# Substitutions in a nanobody directed at a Bacteroidales family 4 glycosyltransferase

The surface covered by this nanobody (VHH) lay on a glycosyltransferase family 4 protein from Bacteroidales. It consisted mainly of helices bearing both charged and hydrophobic side chains, bordered by an acidic loop and a strand. All structures and effects described here came from computation, and none was measured by experiment.

Target sequence: MIEGVGFSSKSEVLYLGVRKKKIVNPNLKKTLDIPKGVVVLTTIGFNIRIKGFDILVKSIQSLMDSNRLKNDIIVLVIGISENSEDSNSLRQLIAEAGLNRKIMSLGIRNDINDILNISDIYLQPSRTEGLSLSIMEALNYSLPVIGTRVGGIPEIVHEGENGYLFEKENVEELSDRIEILVNNREVREMMGRKSKVISSRFTLANGVEKLASIYHQTN

Starting nanobody sequence: QVQLVESGGGLVQAGDSLTLSCAASGRTFGIKTMGWFRQHPGKEREFVASIIISDGSTYYADSVKGRFTISRDDVKNMVYLQMNSLKPEDTAVYYCAAKYLKGGPEEEEFYVYWGQGTQVTVSS

This is the structural model for those sequences.
Amino acid sequence: MIEGVGFSSKSEVLYLGVRKKKIVNPNLKKTLDIPKGVVVLTTIGFNIRIKGFDILVKSIQSLMDSNRLKNDIIVLVIGISENSEDSNSLRQLIAEAGLNRKIMSLGIRNDINDILNISDIYLQPSRTEGLSLSIMEALNYSLPVIGTRVGGIPEIVHEGENGYLFEKENVEELSDRIEILVNNREVREMMGRKSKVISSRFTLANGVEKLASIYHQTN
Amino acid sequence: QVQLVESGGGLVQAGDSLTLSCAASGRTFGIKTMGWFRQHPGKEREFVASIIISDGSTYYADSVKGRFTISRDDVKNMVYLQMNSLKPEDTAVYYCAAKYLKGGPEEEEFYVYWGQGTQVTVSS
Repeated sequence: MIEGVGFSSKSEVLYLGVRKKKIVNPNLKKTLDIPKGVVVLTTIGFNIRIKGFDILVKSIQSLMDSNRLKNDIIVLVIGISENSEDSNSLRQLIAEAGLNRKIMSLGIRNDINDILNISDIYLQPSRTEGLSLSIMEALNYSLPVIGTRVGGIPEIVHEGENGYLFEKENVEELSDRIEILVNNREVREMMGRKSKVISSRFTLANGVEKLASIYHQTN
Repeated sequence: QVQLVESGGGLVQAGDSLTLSCAASGRTFGIKTMGWFRQHPGKEREFVASIIISDGSTYYADSVKGRFTISRDDVKNMVYLQMNSLKPEDTAVYYCAAKYLKGGPEEEEFYVYWGQGTQVTVSS
């Protein structure tokens, strides 16, 4: 993504706009058999190692083993192609951790807007990341975000404001941050509102205006 | 869990100074802001002061600004409220509180952990 800092002495980060899509399936929780009162955690990524889904599974296992959560959870993993080697590996990791009833791998989906609309927390446990369009979409759905302190994630996940950062590979830190947000509804809702404020910085109109401003400065 | 324990309350004369202390213990890693609230007899609990752990920024209710100072000791994991020029109107139970948000709204529903409170009585 554009980090934007090199355009002038008053450099600013230019983000491309993200448009919120219309909700199509108002009954998605029922379709996925997600009970009322369950806190929904969502992560989107195409690859287990790059997106840290192995770390995520271990973190959820640690939370279940320590019985630290005040609310039931479901984790939705989106983007791993079904019948791929990664899909088989993810299923095996989930099964070996005893988490078949907690983590659902949904494969590649065309209804990301509906999934984010039913989500309560967005997770990005990536080992490496450039621009995260998935986090940007999650911000637009007023989701608090827990992400790794890598790449561009810290520019859009502000510690203690719209979510939390953790060090890559750190299972315990991820577990601790998940626990905070799962157990504290008012906190996650306020952080979600701050996510929405941050997302307003990259509307299509705002992005175009900022690009035009930078262009005029160079002329 | 996080446990907060206040100390330093008591009976003082108008114009005196008093320092309240709050010891935080337990799993404090996610706490971003600590503060003080007070509850006057028969009234709702109200915000007094807060401090952001990471950068030391402080916020005060208008009624105590200039007289009260909030501070912290990172090594001892302590937060203090120095109360100067005390008035009878400052008589209240003072509560230490902590939240996961870095600053933001100071309404009590955003504070997740609370101490048991310490009484401050200011006689005229």

Residues are numbered sequentially along each chain, without an antibody numbering scheme. In the starting model, binder R27 in CDR1 formed salt bridges with target D176 and E179 and lay near the like-charged target R68, while CDR3 reached across target I180, V187, M190 and M191. Each variant was made from, and compared with, the best design so far, termed the template. All substitutions were in the binder.

## K102Y+G104R+P105Y

In CDR3, K102 rested against target G160 and shared a backbone hydrogen bond with it, G104 grazed K194, and P105 packed on M190. The variant was predicted to leave the binder far less able to bind the target. No reliable pose emerged. Bulky residues may have distorted the loop, and R104 may have been repelled by target K194, but these effects could not be separated.

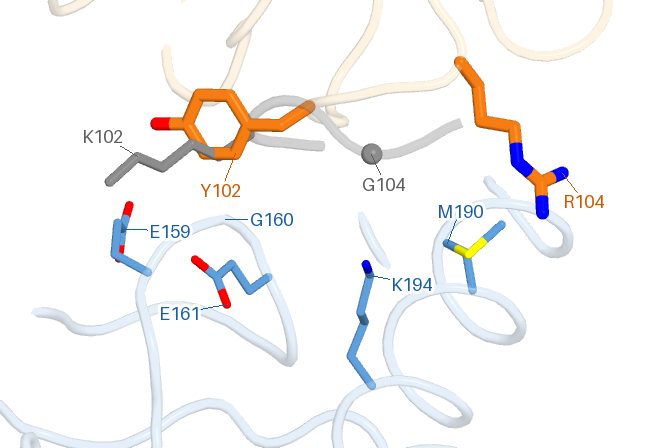
K102Y and G104R near target G160, M190 and K194, with old side chains in gray, new ones in orange and target residues in blue. In every panel, a dashed line is a polar contact in that particular model; a bond that most other predictions lack is treated as absent in the text.

## E109K+F110Y

Further along CDR3, E109 made marginal contact with target E186, and F110 lay against M190. Predicted binding with E109K+F110Y worsened sharply, and the binder could not be placed with confidence. The original contacts did not explain this, since a lysine near a glutamate and an added ring hydroxyl both appeared chemically reasonable.

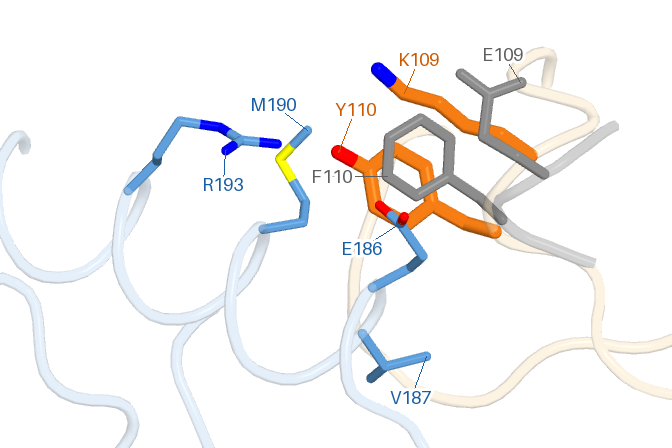
E109K and F110Y, laid onto the earlier design's pose, near target E186, M190 and R193.

## L101I+P105F+F110Y

These CDR3 positions all touched target M190, and L101 also reached M191. With the substitutions, the modelled association deteriorated severely, leaving no dependable pose. The side chains remained largely hydrophobic, so shape was a possible cause: isoleucine branches close to the backbone, and replacing proline removes a restraint on the loop.

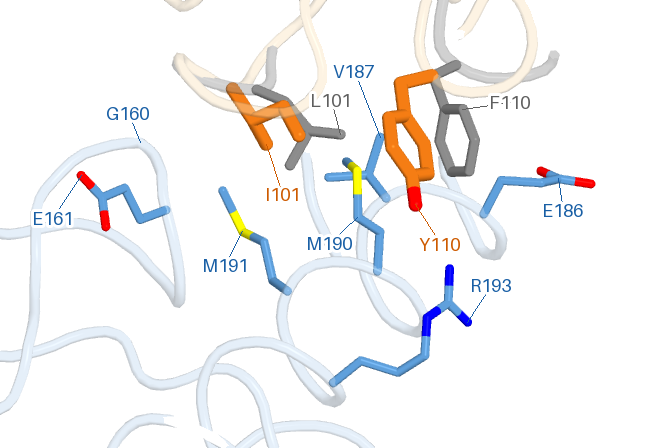
L101I and F110Y near target V187, M190, M191 and R193.

## F29S+F110Y

F29 in CDR1 covered target D176 and I180, while F110 contacted M190. The variant lost much of its predicted affinity and had no well-defined binding mode. Serine may have left I180 uncovered with no neighbouring side chain to compensate, although its effect was not isolated.

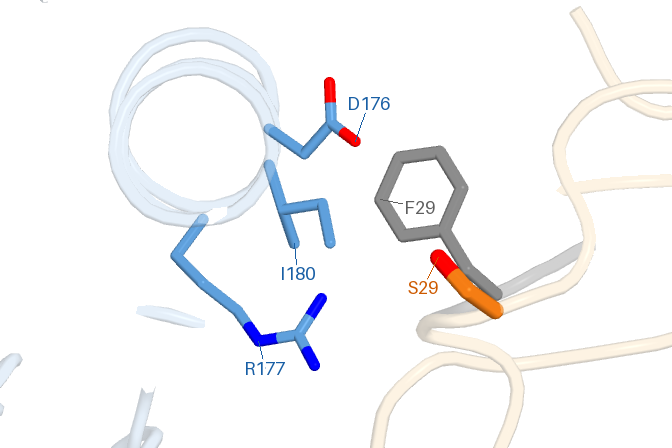
F29S near target D176, R177 and I180.

## K32Q+G104E+F110Y

K32 in CDR1 formed a salt bridge with target E159 and packed against E159, G160 and Y164. G104 lay at the edge of target K194, and F110 on M190. When placed in the template, these substitutions shifted predicted binding favorably, and all were carried forward.

Q32 hydrogen-bonded to target E159 and stayed against G160. E104 packed on target M190 and formed a salt bridge with K194, while Y110 kept the M190 contact and added a hydrogen bond to R193. Elsewhere, binder L101 reached target V187, binder K102 hydrogen-bonded to the E159 backbone, and binder P105 left M190. The new polar pairings plausibly helped, but no single substitution could be credited. F110Y, also present in the preceding poor variants, was evidently tolerated in this combination.

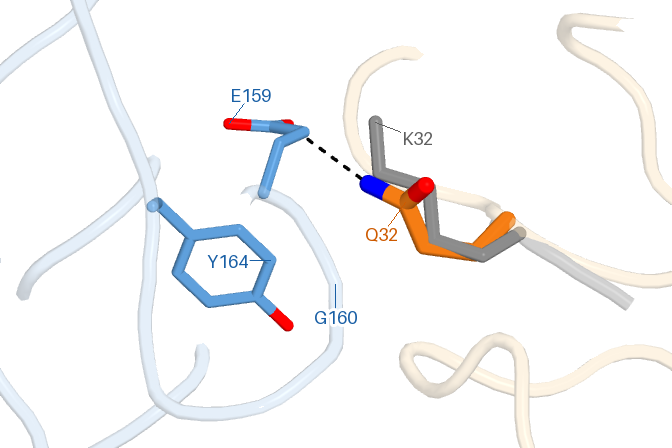
K32Q beside target E159, G160 and Y164.

## L101M+G103L+E109K

In CDR3, L101 packed on target V187, M190 and M191, G103 had no stable contact, and E109 only brushed E186. The models suggested that this variant may well bind more tightly than the template, which it replaced.

M101 kept the leucine's partners, and K109 remained marginal. L103 made new contacts with target E161, M190 and K194, and binder K102 settled against E161. The added nonpolar packing probably outweighed the loss of the salt bridge between binder E104 and target K194.

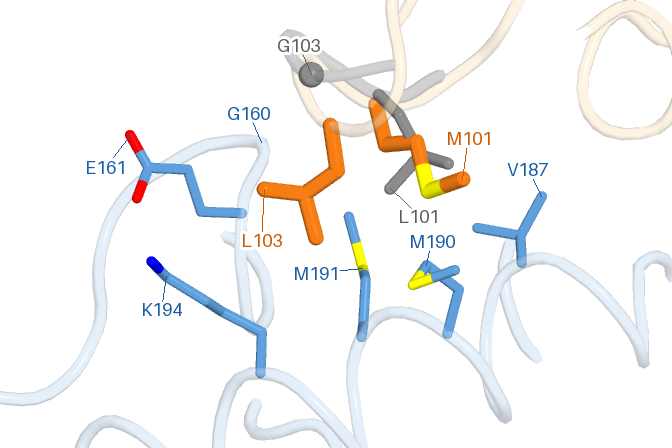
L101M and G103L among target E161, V187, M190, M191 and K194.

## G30Y+P105V

G30 in CDR1 scarcely reached target I180, and P105 no longer had a steady partner. The variant was predicted to leave the binder about as able to bind as before, and was not adopted. Y30 hydrogen-bonded to target D176 and packed on D176, R177 and I180, whereas V105 made no lasting contact. Binder V112 gained target N184, but binder L103 lost M190, which may have offset the gains.

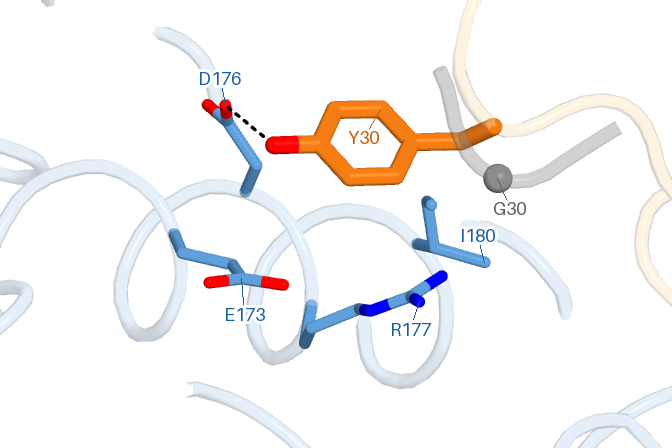
G30Y beside target D176, R177 and I180.

## G30Y+I53V

The same glycine, at the margin of target I180, was replaced together with I53, a CDR2 residue without steady target contact. Computed binding with G30Y+I53V held, and the template stayed unchanged. Y30 made the same contacts as before, V53 made none, and binder Y100 lost its packing on target N184. The larger CDR1 footprint thus brought no evident net benefit.

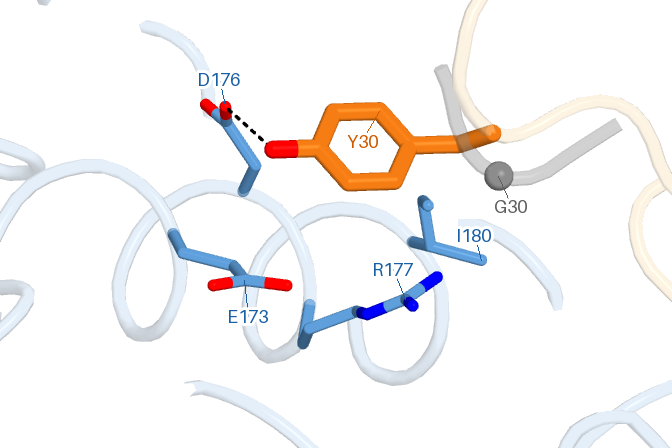
G30Y near target E173, D176, R177 and I180.

## G30Y+G56R+P105V

Of these binder residues, only G30 touched the target, and only faintly; G56 lay in CDR2. The predicted association seemed to hold, and the variant was not retained. Y30 again engaged target D176, R177 and I180, while R56 and V105 found no stable partner. Binder K102 lost target E161 and binder L103 lost M190, so weaker CDR3 packing may have cancelled the tyrosine's contribution.

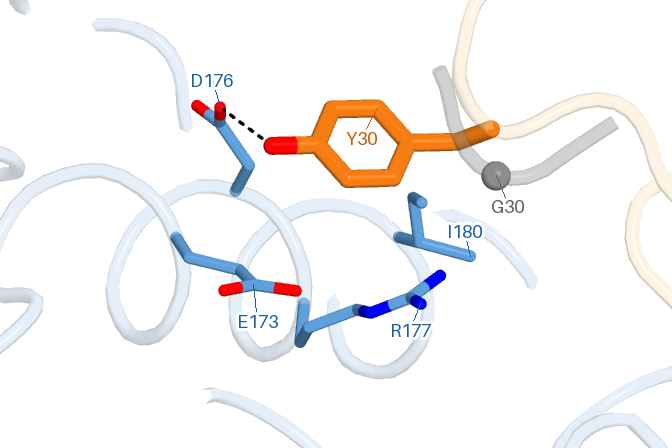
G30Y with target D176, R177 and I180.

## M101L+Y110F

This pair restored the starting residues at both positions. M101 lay on target V187, M190 and M191, and Y110 packed on E186 and M190 and hydrogen-bonded to R193. The variant roughly kept its predicted affinity, and the template retained M101 and Y110.

L101 had the same partners as methionine, whereas F110 kept only target M190. The hydrogen bond to R193 therefore appeared dispensable in this background. The result also suggested that the earlier gain from L101M+G103L+E109K owed little to the methionine.

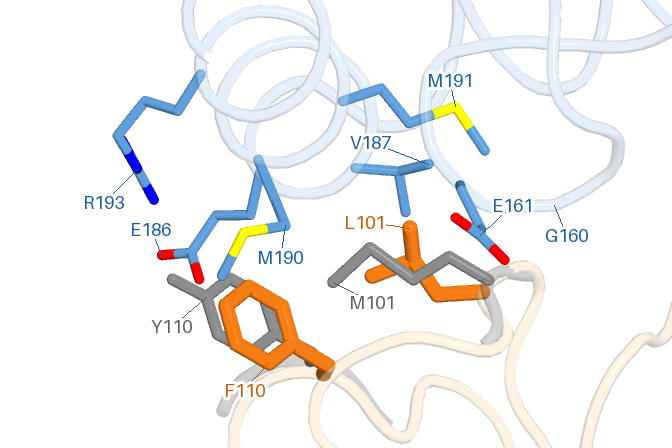
M101L and Y110F near target E186, V187, M190, M191 and R193.

## Q32E+Y100H+K102R

Q32 hydrogen-bonded to target E159 and touched G160. Y100 packed on target I180 and N184, with a backbone hydrogen bond to Y164. K102 bonded to the backbone of target E159 and G160 and lay against G160 and E161. In the template, these substitutions shifted predicted binding very unfavorably, and no credible pose remained. Repulsion between binder E32 and target E159 was a plausible cause, as was poorer coverage of I180 by histidine.

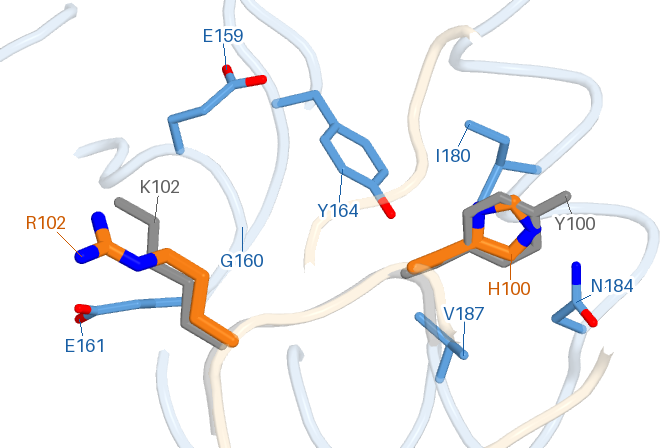
Y100H and K102R near target E159, G160, E161, Y164 and I180.

## F29H+Q32N+K102Y

F29 rested on target D176 and I180, while Q32 and K102 held the target loop spanning E159 to E161. By prediction, this variant may well bind far less tightly than the template, and its pose was unresolved. Asparagine may have been too short to reach E159, and tyrosine too bulky beside G160. Every variant that replaced K102 fared poorly, though each carried other substitutions.

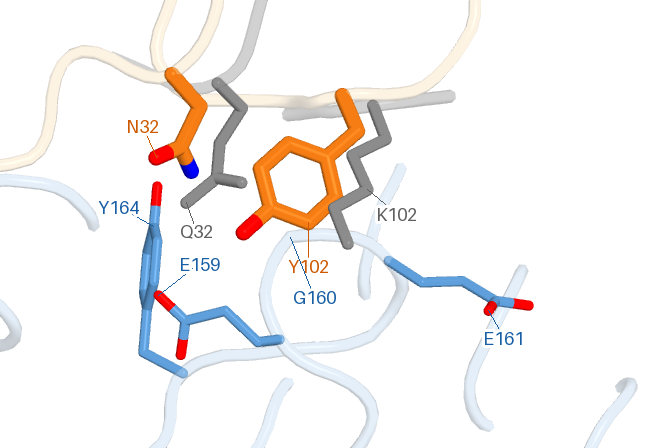
Q32N and K102Y near target E159, G160, E161 and Y164.

## F29V+G30Y

F29 packed on target D176 and I180, and the adjacent G30 barely reached I180. The variant was predicted to leave the binder better able to bind, and it became the template.

V29 made no steady contact, while Y30 covered target D176, R177 and I180 and hydrogen-bonded to D176. Binder Y100 lost target N184. Because G30Y had brought no net gain in variants that kept F29, the rings may have competed for the same surface, with valine making room for the tyrosine.

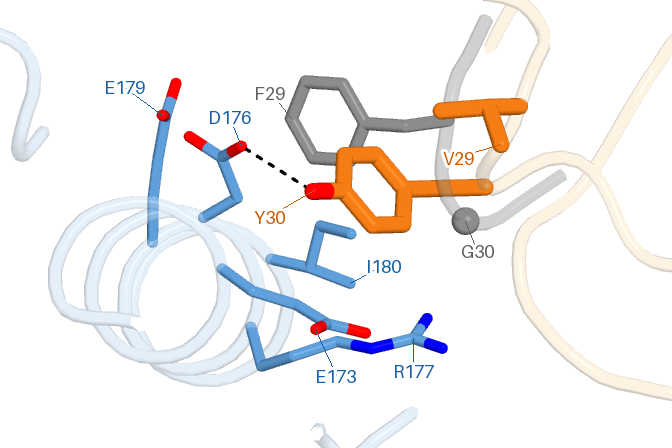
F29V and G30Y near target D176, R177, E179 and I180.

## T33S+K99A

Neither T33 in CDR1 nor K99 in CDR3 touched the target consistently. Predicted binding with T33S+K99A improved, and both were carried forward. The new residues also lacked steady contacts, so the interface offered no direct explanation. The smaller side chains may have helped the loops settle into their bound shapes.

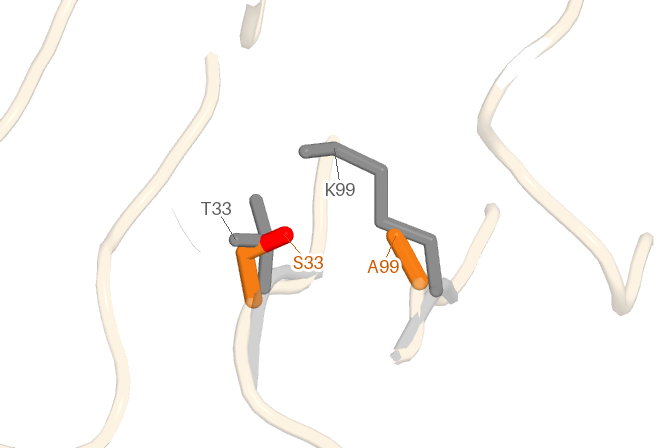
T33S and K99A, with no target residue close enough to be drawn.

## Y30R+Y100N+Y110K

Y30 packed on target E173, D176, R177 and I180 and hydrogen-bonded to D176. Y100 touched target I180 and bonded through the backbone to Y164, and Y110 contacted E186, M190 and R193. With these substitutions, the modelled association deteriorated greatly, and no trustworthy pose was found. Removing the rings probably stripped packing from I180 and M190, and the new positive charges may have been repelled by target R177 and R193.

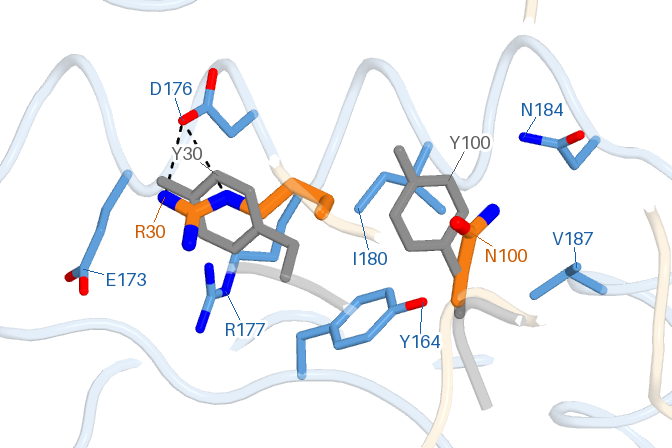
Y30R and Y100N near target Y164, D176, R177 and I180.

## The final design

The best design carried F29V+G30Y+K32Q+T33S+K99A+L101M+G103L+G104E+E109K+F110Y. It was predicted to bind far better than the starting nanobody, with a confidently modelled interface.

Final nanobody sequence: QVQLVESGGGLVQAGDSLTLSCAASGRTVYIQSMGWFRQHPGKEREFVASIIISDGSTYYADSVKGRFTISRDDVKNMVYLQMNSLKPEDTAVYYCAAAYMKLEPEEEKYYVYWGQGTQVTVSS

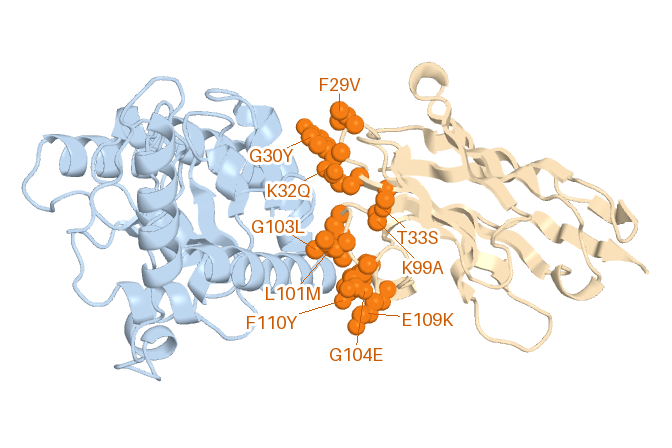
The final complex, with the target in pale blue, the binder in pale orange and side chains that differ from the start as orange spheres.

## What the predictions favored at this site

The predictions favored nonpolar coverage of target V187, M190 and M191, supplied by methionine or leucine at binder position 101, leucine at 103, and tyrosine or phenylalanine at 110. Around target D176 and I180, they favored tyrosine at 30 paired with the smaller valine at 29, alongside the retained Y100 and the salt bridges of R27. The target's acidic loop was held by hydrogen bonds from binder Q32 and K102. Behind the interface, the smaller S33 and A99 were favored as a pair.

The changes to avoid, each seen only in combination, were replacing binder K102, placing an acidic or shorter side chain at 32, putting arginine at 104 or an aromatic ring at 105, and exchanging the rings over target I180 and M190 for more polar residues. Added contacts did not always raise predicted affinity, and the same substitution could fare differently depending on the changes that accompanied it.